Engineer: The target is a DNA-binding Lrp family transcriptional regulator from Thermocatellispora tengchongensis.

Target sequence: MERDHDPTGWTFLTRHARALILIHRDPHIRIRDLATAMGTTERTAQNIVADLTADGYLTRLRTGRRTTYLIDSTKSLRYPPAAPLPVSVLLEVLAASAPQAITPAARPSAPML

Starting minibinder: SEEEERRLIELAKILFPILFGDASDEAVERFLRRLREAPPGERKAKMKRMLAKAFDEDVRARARRAQ

Analyst: All structures and binding changes here are computed predictions, not lab measurements.

Engineer: The first round is A63L, in the binder's third helix. The starting design has no reliable pose, so A63's contacts are unknown. True or false: the swap boosts predicted affinity.

Analyst: False; predicted affinity stays level. The pose remains uncertain, and the starting sequence stays as the working design.

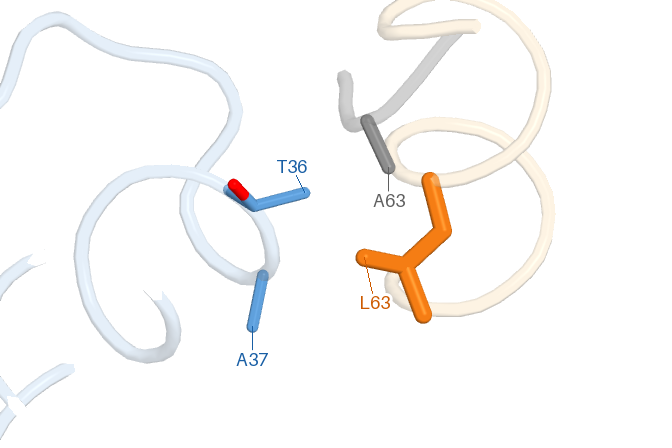
A63L near target T36 and A37, with the old side chain gray, the new one orange and target residues blue. Throughout, dashed lines are the polar contacts of just the one model drawn; the text follows the consensus of the predictions, so the two can differ.

Engineer: Comment on whether F55Y, in the same helix and also without known partners, favours or disfavours modelled binding.

Analyst: It disfavours modelled binding. Tyrosine adds only a hydroxyl, which may be unwelcome here, but there is no trustworthy pose to show why.

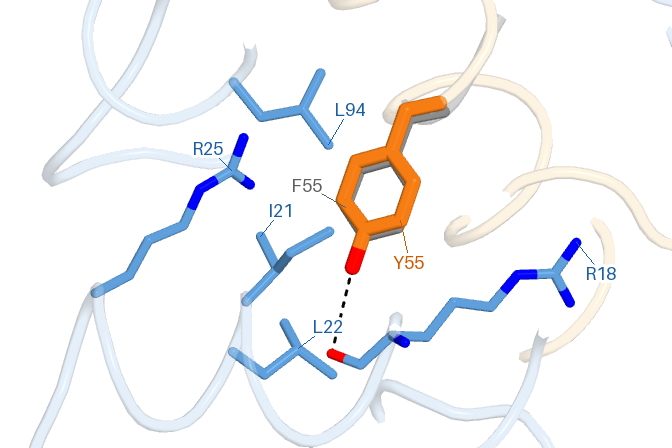
F55Y with target R18, I21, L22, R25 and L94, the old binder laid onto the new pose.

Engineer: G21P changes a binder loop glycine whose contacts are unknown. Is it a predicted improvement or a regression?

Analyst: Neither; it is predicted to perform on par. Proline restricts the backbone, but the binder's placement stays unresolved.

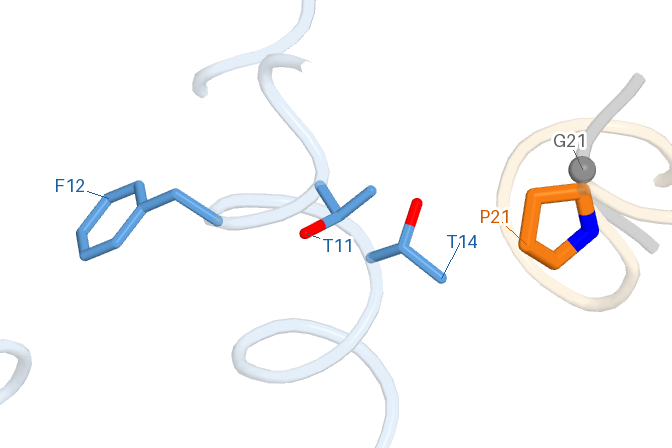
G21P near target T11, F12 and T14.

Engineer: Tell me if G21N/F55M, at those same unplaced positions, compromises predicted binding.

Analyst: Yes, predicted binding is compromised. With two swaps and still no dependable pose, neither can be singled out.

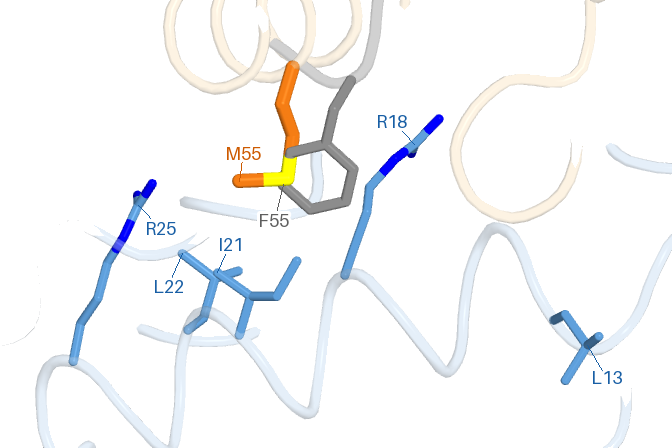
F55M with target L13, R18, I21, L22 and R25.

Engineer: Binder I18, in the first helix, has no established contacts either. True or false: I18L raises predicted affinity.

Analyst: True, predicted affinity goes up, and I18L enters the working design. A credible pose appears, with L18 against target A17 and Y79. Leucine branches farther from the backbone than isoleucine, which may fit this hydrophobic patch better.

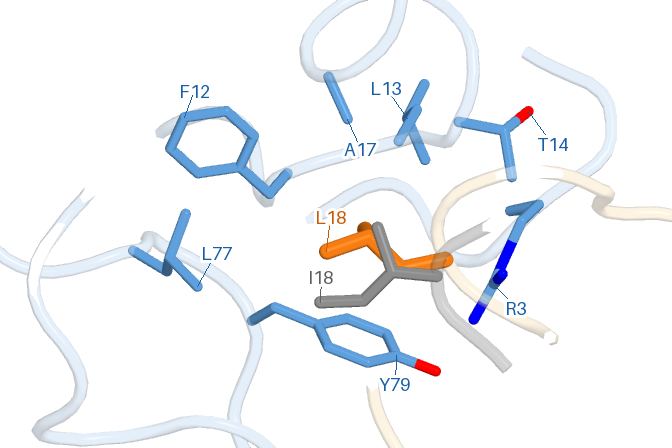
I18L among target residues including T14, A17, L77 and Y79.

Engineer: In that pose, I14 in the binder's first helix rests on target Y79, P81 and A82. Does I14Q favour or disfavour computed binding?

Analyst: It disfavours computed binding, and the pose becomes uncertain. A polar amide is probably a poor partner for those rings and the alanine methyl.

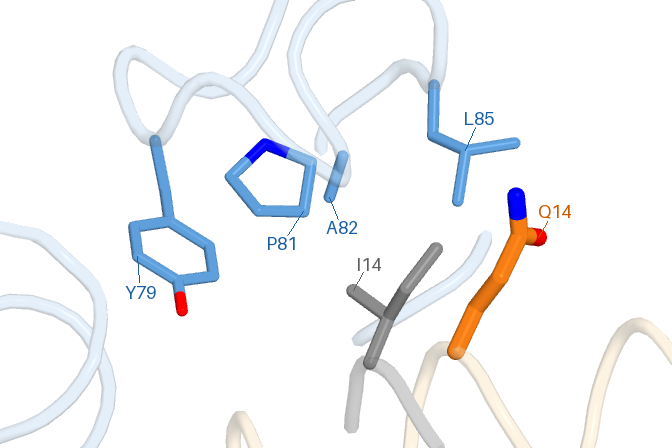
I14Q with target Y79, P81, A82 and L85.

Engineer: K48N/F55E alters the binder's third helix, where K48 touches target V93 and F55 lies against target R18, I21, L22, R25 and L94. Improvement or regression?

Analyst: A large predicted regression, with no reliable placement. Putting a charge where the ring meets hydrophobic side chains is a plausible cause, but K48N may contribute too.

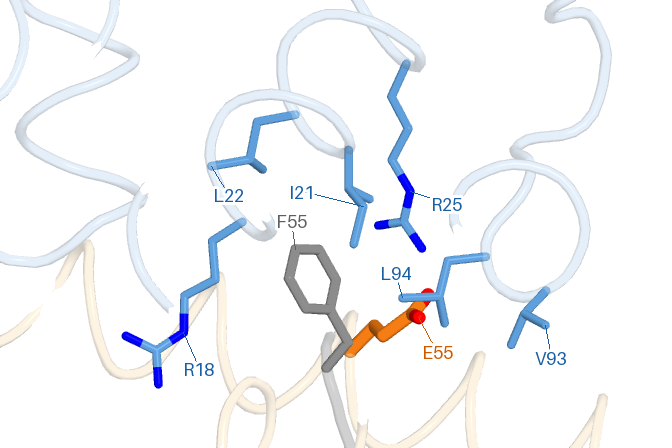
F55E with target R18, I21, L22, R25, V93 and L94, the variant laid onto the earlier design's pose.

Engineer: Binder R62, in the third helix, touches target M38 and G39, hydrogen-bonds to the M38 backbone and sits near the target's like-charged R18. Tell me if R62K compromises modelled binding.

Analyst: No, modelled binding is intact, though the swap isn't kept. Lysine still touches both residues and keeps the charge near R18. The hydrogen bond goes, as does binder A66's contact with target T36, so neither seems essential.

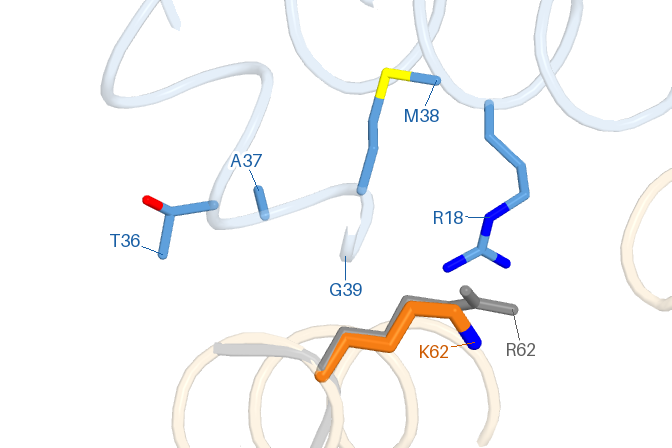
R62K with target R18, T36, A37, M38 and G39.

Engineer: I14H replaces the binder isoleucine that lies on target Y79, P81 and A82. True or false: it boosts expected affinity.

Analyst: False; expected affinity goes down, and the pose is no longer clear. Histidine and glutamine are both more polar than isoleucine, suggesting that this patch prefers a nonpolar partner.

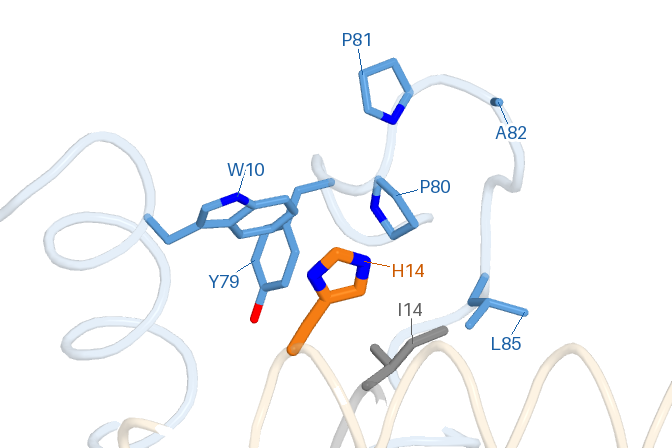
I14H among target residues including Y79, P80, P81 and A82.

Engineer: Comment on L18V, which shortens the binder leucine touching target A17 and Y79.

Analyst: It disfavours predicted binding and leaves the placement in doubt. Valine, like the original isoleucine, branches right beside the backbone, so leucine's shape or its greater helix preference probably matters.

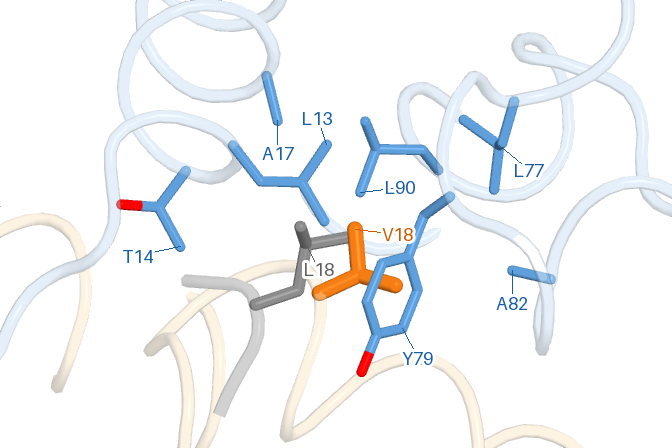
L18V among target residues including A17, L77, Y79 and L90.

Engineer: Binder L15, in the first helix, contacts target V93. Is L15W an improvement or a regression over the working design?

Analyst: A predicted regression. No convincing pose emerges, perhaps because the indole is too bulky for the space.

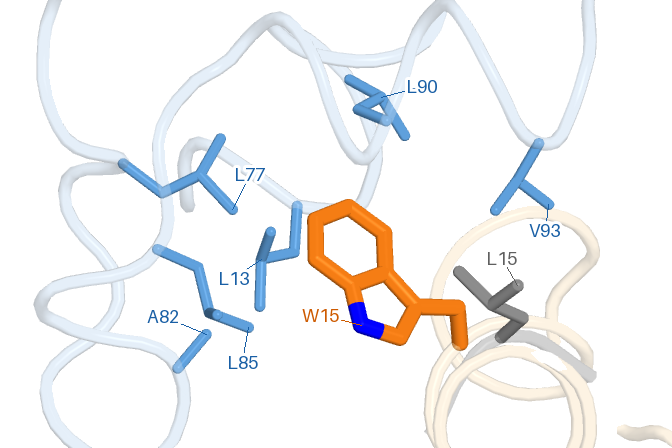
L15W among target residues including L85, L90 and V93.

Engineer: L19, in the binder's first helix, touches target L90 and L94, and its backbone hydrogen-bonds to target R18. Binder A63 just grazes target T36. Does L19W/A63E compromise computed binding?

Analyst: Yes, computed binding suffers, and the pose is unresolved. Tryptophan may crowd the site, but its effect can't be separated from the glutamate's.

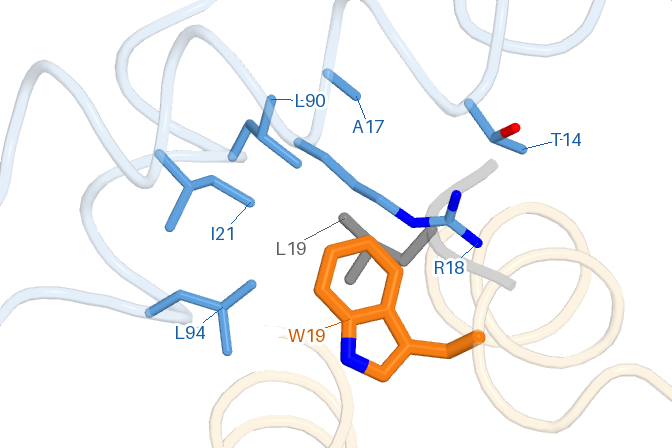
L19W with target residues including R18, L90 and L94, the variant laid onto the earlier design's pose.

Engineer: L15V puts a smaller side chain at the binder's contact with target V93. True or false: predicted affinity rises.

Analyst: False; predicted affinity falls, again without a settled pose. Since larger and smaller replacements both lose, leucine seems to have a suitable size and shape.

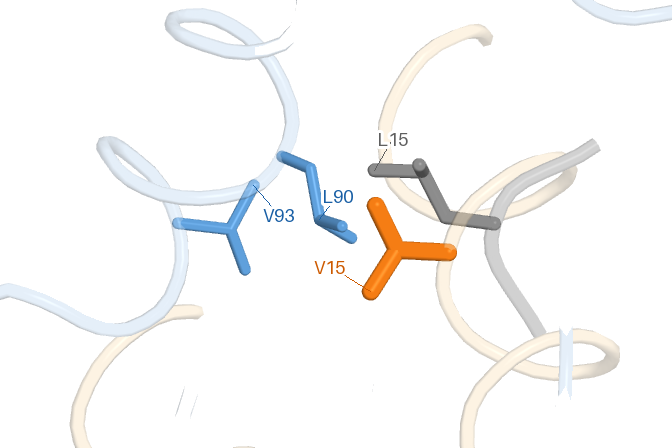
L15V with target L90 and V93.

Engineer: Binder A52, in the third helix, only brushes target L94. Comment on whether A52N favours or disfavours modelled binding.

Analyst: It strongly favours modelled binding and joins I18L in the working design. N52 hydrogen-bonds to target R25 and the backbone of target V93, and rests against L94. Binder M47 and L51 gain contacts with target V93 and L94 respectively, while binder I14 loses target P81. The amide probably helps by bridging two target helices, with polar groups that alanine lacks.

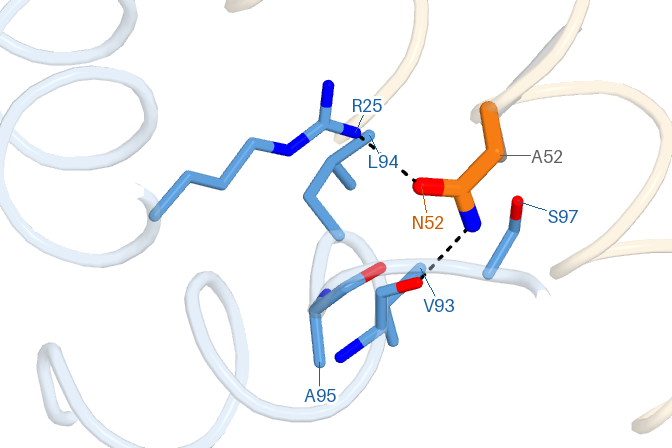
A52N with target R25, V93, L94, A95 and S97.

Engineer: The binder's loop residue G21 makes marginal contact with target T14. Is G21D an improvement or a regression?

Analyst: Neither; predicted binding is on par. Aspartate makes fuller contact with T14, apparently to little effect, and the working design is unchanged.

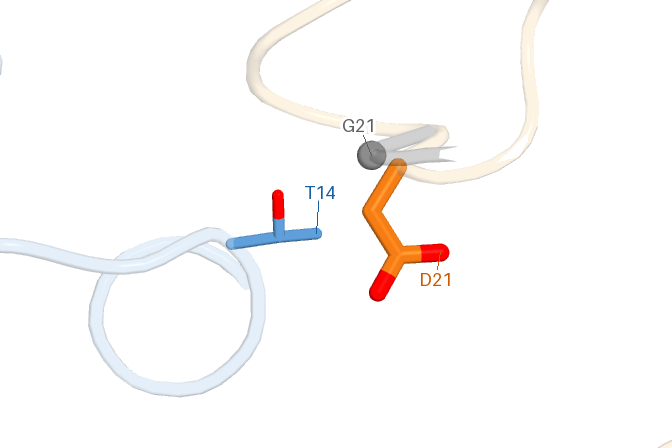
G21D beside target T14.

Engineer: G21D/D58S pairs that swap with one in the binder's third helix, where D58 forms a salt bridge with target R18. Tell me if the pair compromises predicted binding.

Analyst: No, predicted binding holds level, and the pair isn't adopted. D21 meets target T14 and S58 hydrogen-bonds to R18, perhaps partly replacing the bridge. A salt bridge between binder K48 and target E92 also disappears.

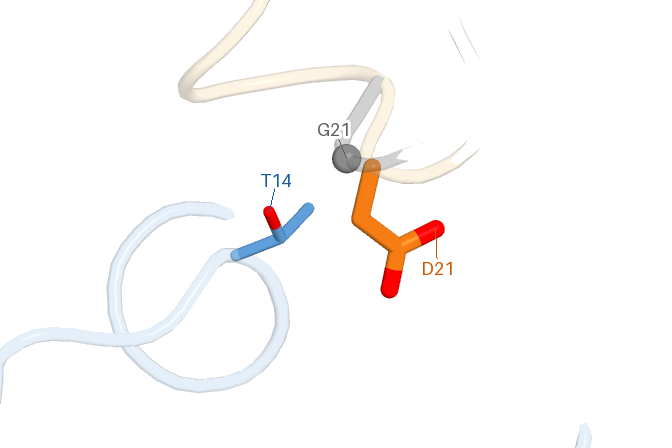
G21D, from the G21D/D58S variant, beside target T14.

Engineer: True or false: D58S alone, replacing that same partner of target R18, boosts computed affinity.

Analyst: False; computed affinity drops. S58 again hydrogen-bonds to R18, but binder R62 loses its bond to the target M38 backbone. Giving up the charge pair probably has a cost that G21D offsets in the double swap, though the contacts don't show how.

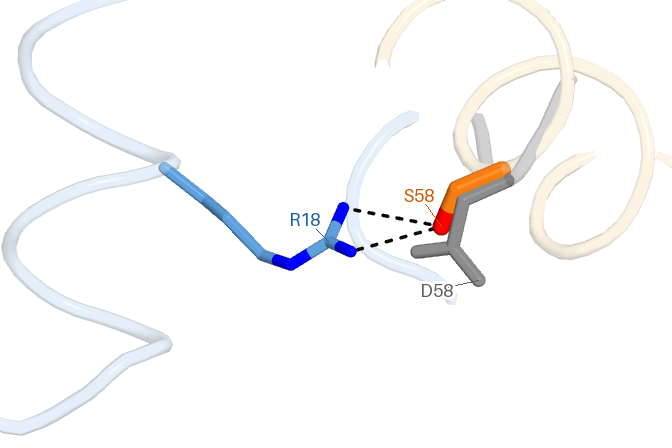
D58S beside target R18.

Engineer: F20, in the binder's loop, lightly touches target T14 and R18. Does F20D favour or disfavour predicted binding?

Analyst: It strongly disfavours predicted binding. D20 finds no consistent partner, binder L18 loses target A17 and Y79, and binder L51 loses target L94. Those wider losses suggest that the phenylalanine supports the binder's interface shape, or that a charge here disturbs it.

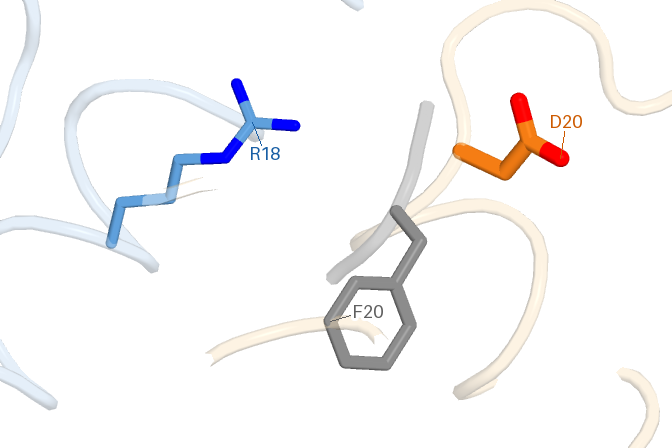
F20D near target R18.

Engineer: In G21D/K44Y, the old loop glycine skims target T14, and K44, in the binder's third helix, hardly reaches target E92. Improvement or regression?

Analyst: A predicted improvement, and both swaps are kept. Y44 hydrogen-bonds to E92 and lies against target V93, D21 contacts T14, and binder I14 gains target P80. Because G21D alone is neutral, the gain probably comes from tyrosine offering both a ring and a hydroxyl, although the swaps could cooperate.

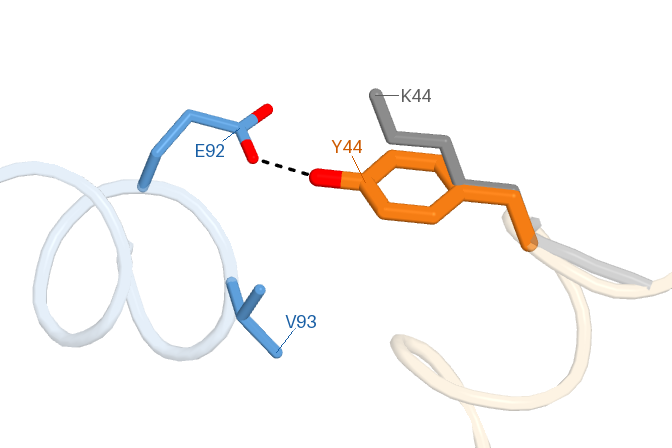
K44Y with target E92 and V93, the old binder laid onto the new pose.

Engineer: Which design is best overall?

Analyst: The one carrying I18L/G21D/K44Y/A52N. Its modelled interface is confident, and its predicted binding is far better than the start's.

Final sequence: SEEEERRLIELAKILFPLLFDDASDEAVERFLRRLREAPPGERYAKMKRMLNKAFDEDVRARARRAQ

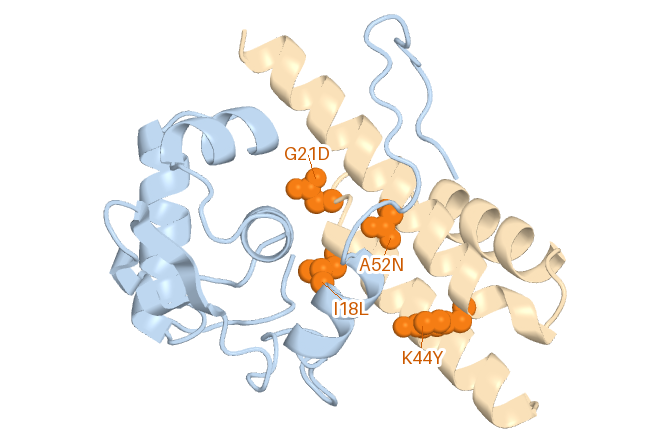
The whole final complex, with the target pale blue, the binder pale orange and side chains that differ from the start as orange spheres.

Engineer: What does this target want from a binder?

Analyst: The predictions favour a closely fitted hydrophobic centre. On the binder's first helix, that means leucine at 18 for target A17 and Y79, isoleucine at 14 for target Y79 and P80, and leucine at 15 for target V93. Binder L19 covers target L94, though its only replacement comes in a pair. On the third helix, phenylalanine at 55 suits the surface around target I21, L22 and L94.

Around that centre, they favour matched polar groups: asparagine at 52 for target R25 and the V93 backbone, aspartate at 58 for target R18, and probably tyrosine at 44 for target E92 and V93. Binder positions 21, 62 and 63 tolerate the single swaps tried.

The predictions argue against polar residues at binder position 14, tryptophan or valine at 15, branching beside the backbone at 18 and an added hydroxyl at 55. They argue strongly against aspartate in place of binder F20, even though that ring makes little direct contact with the target.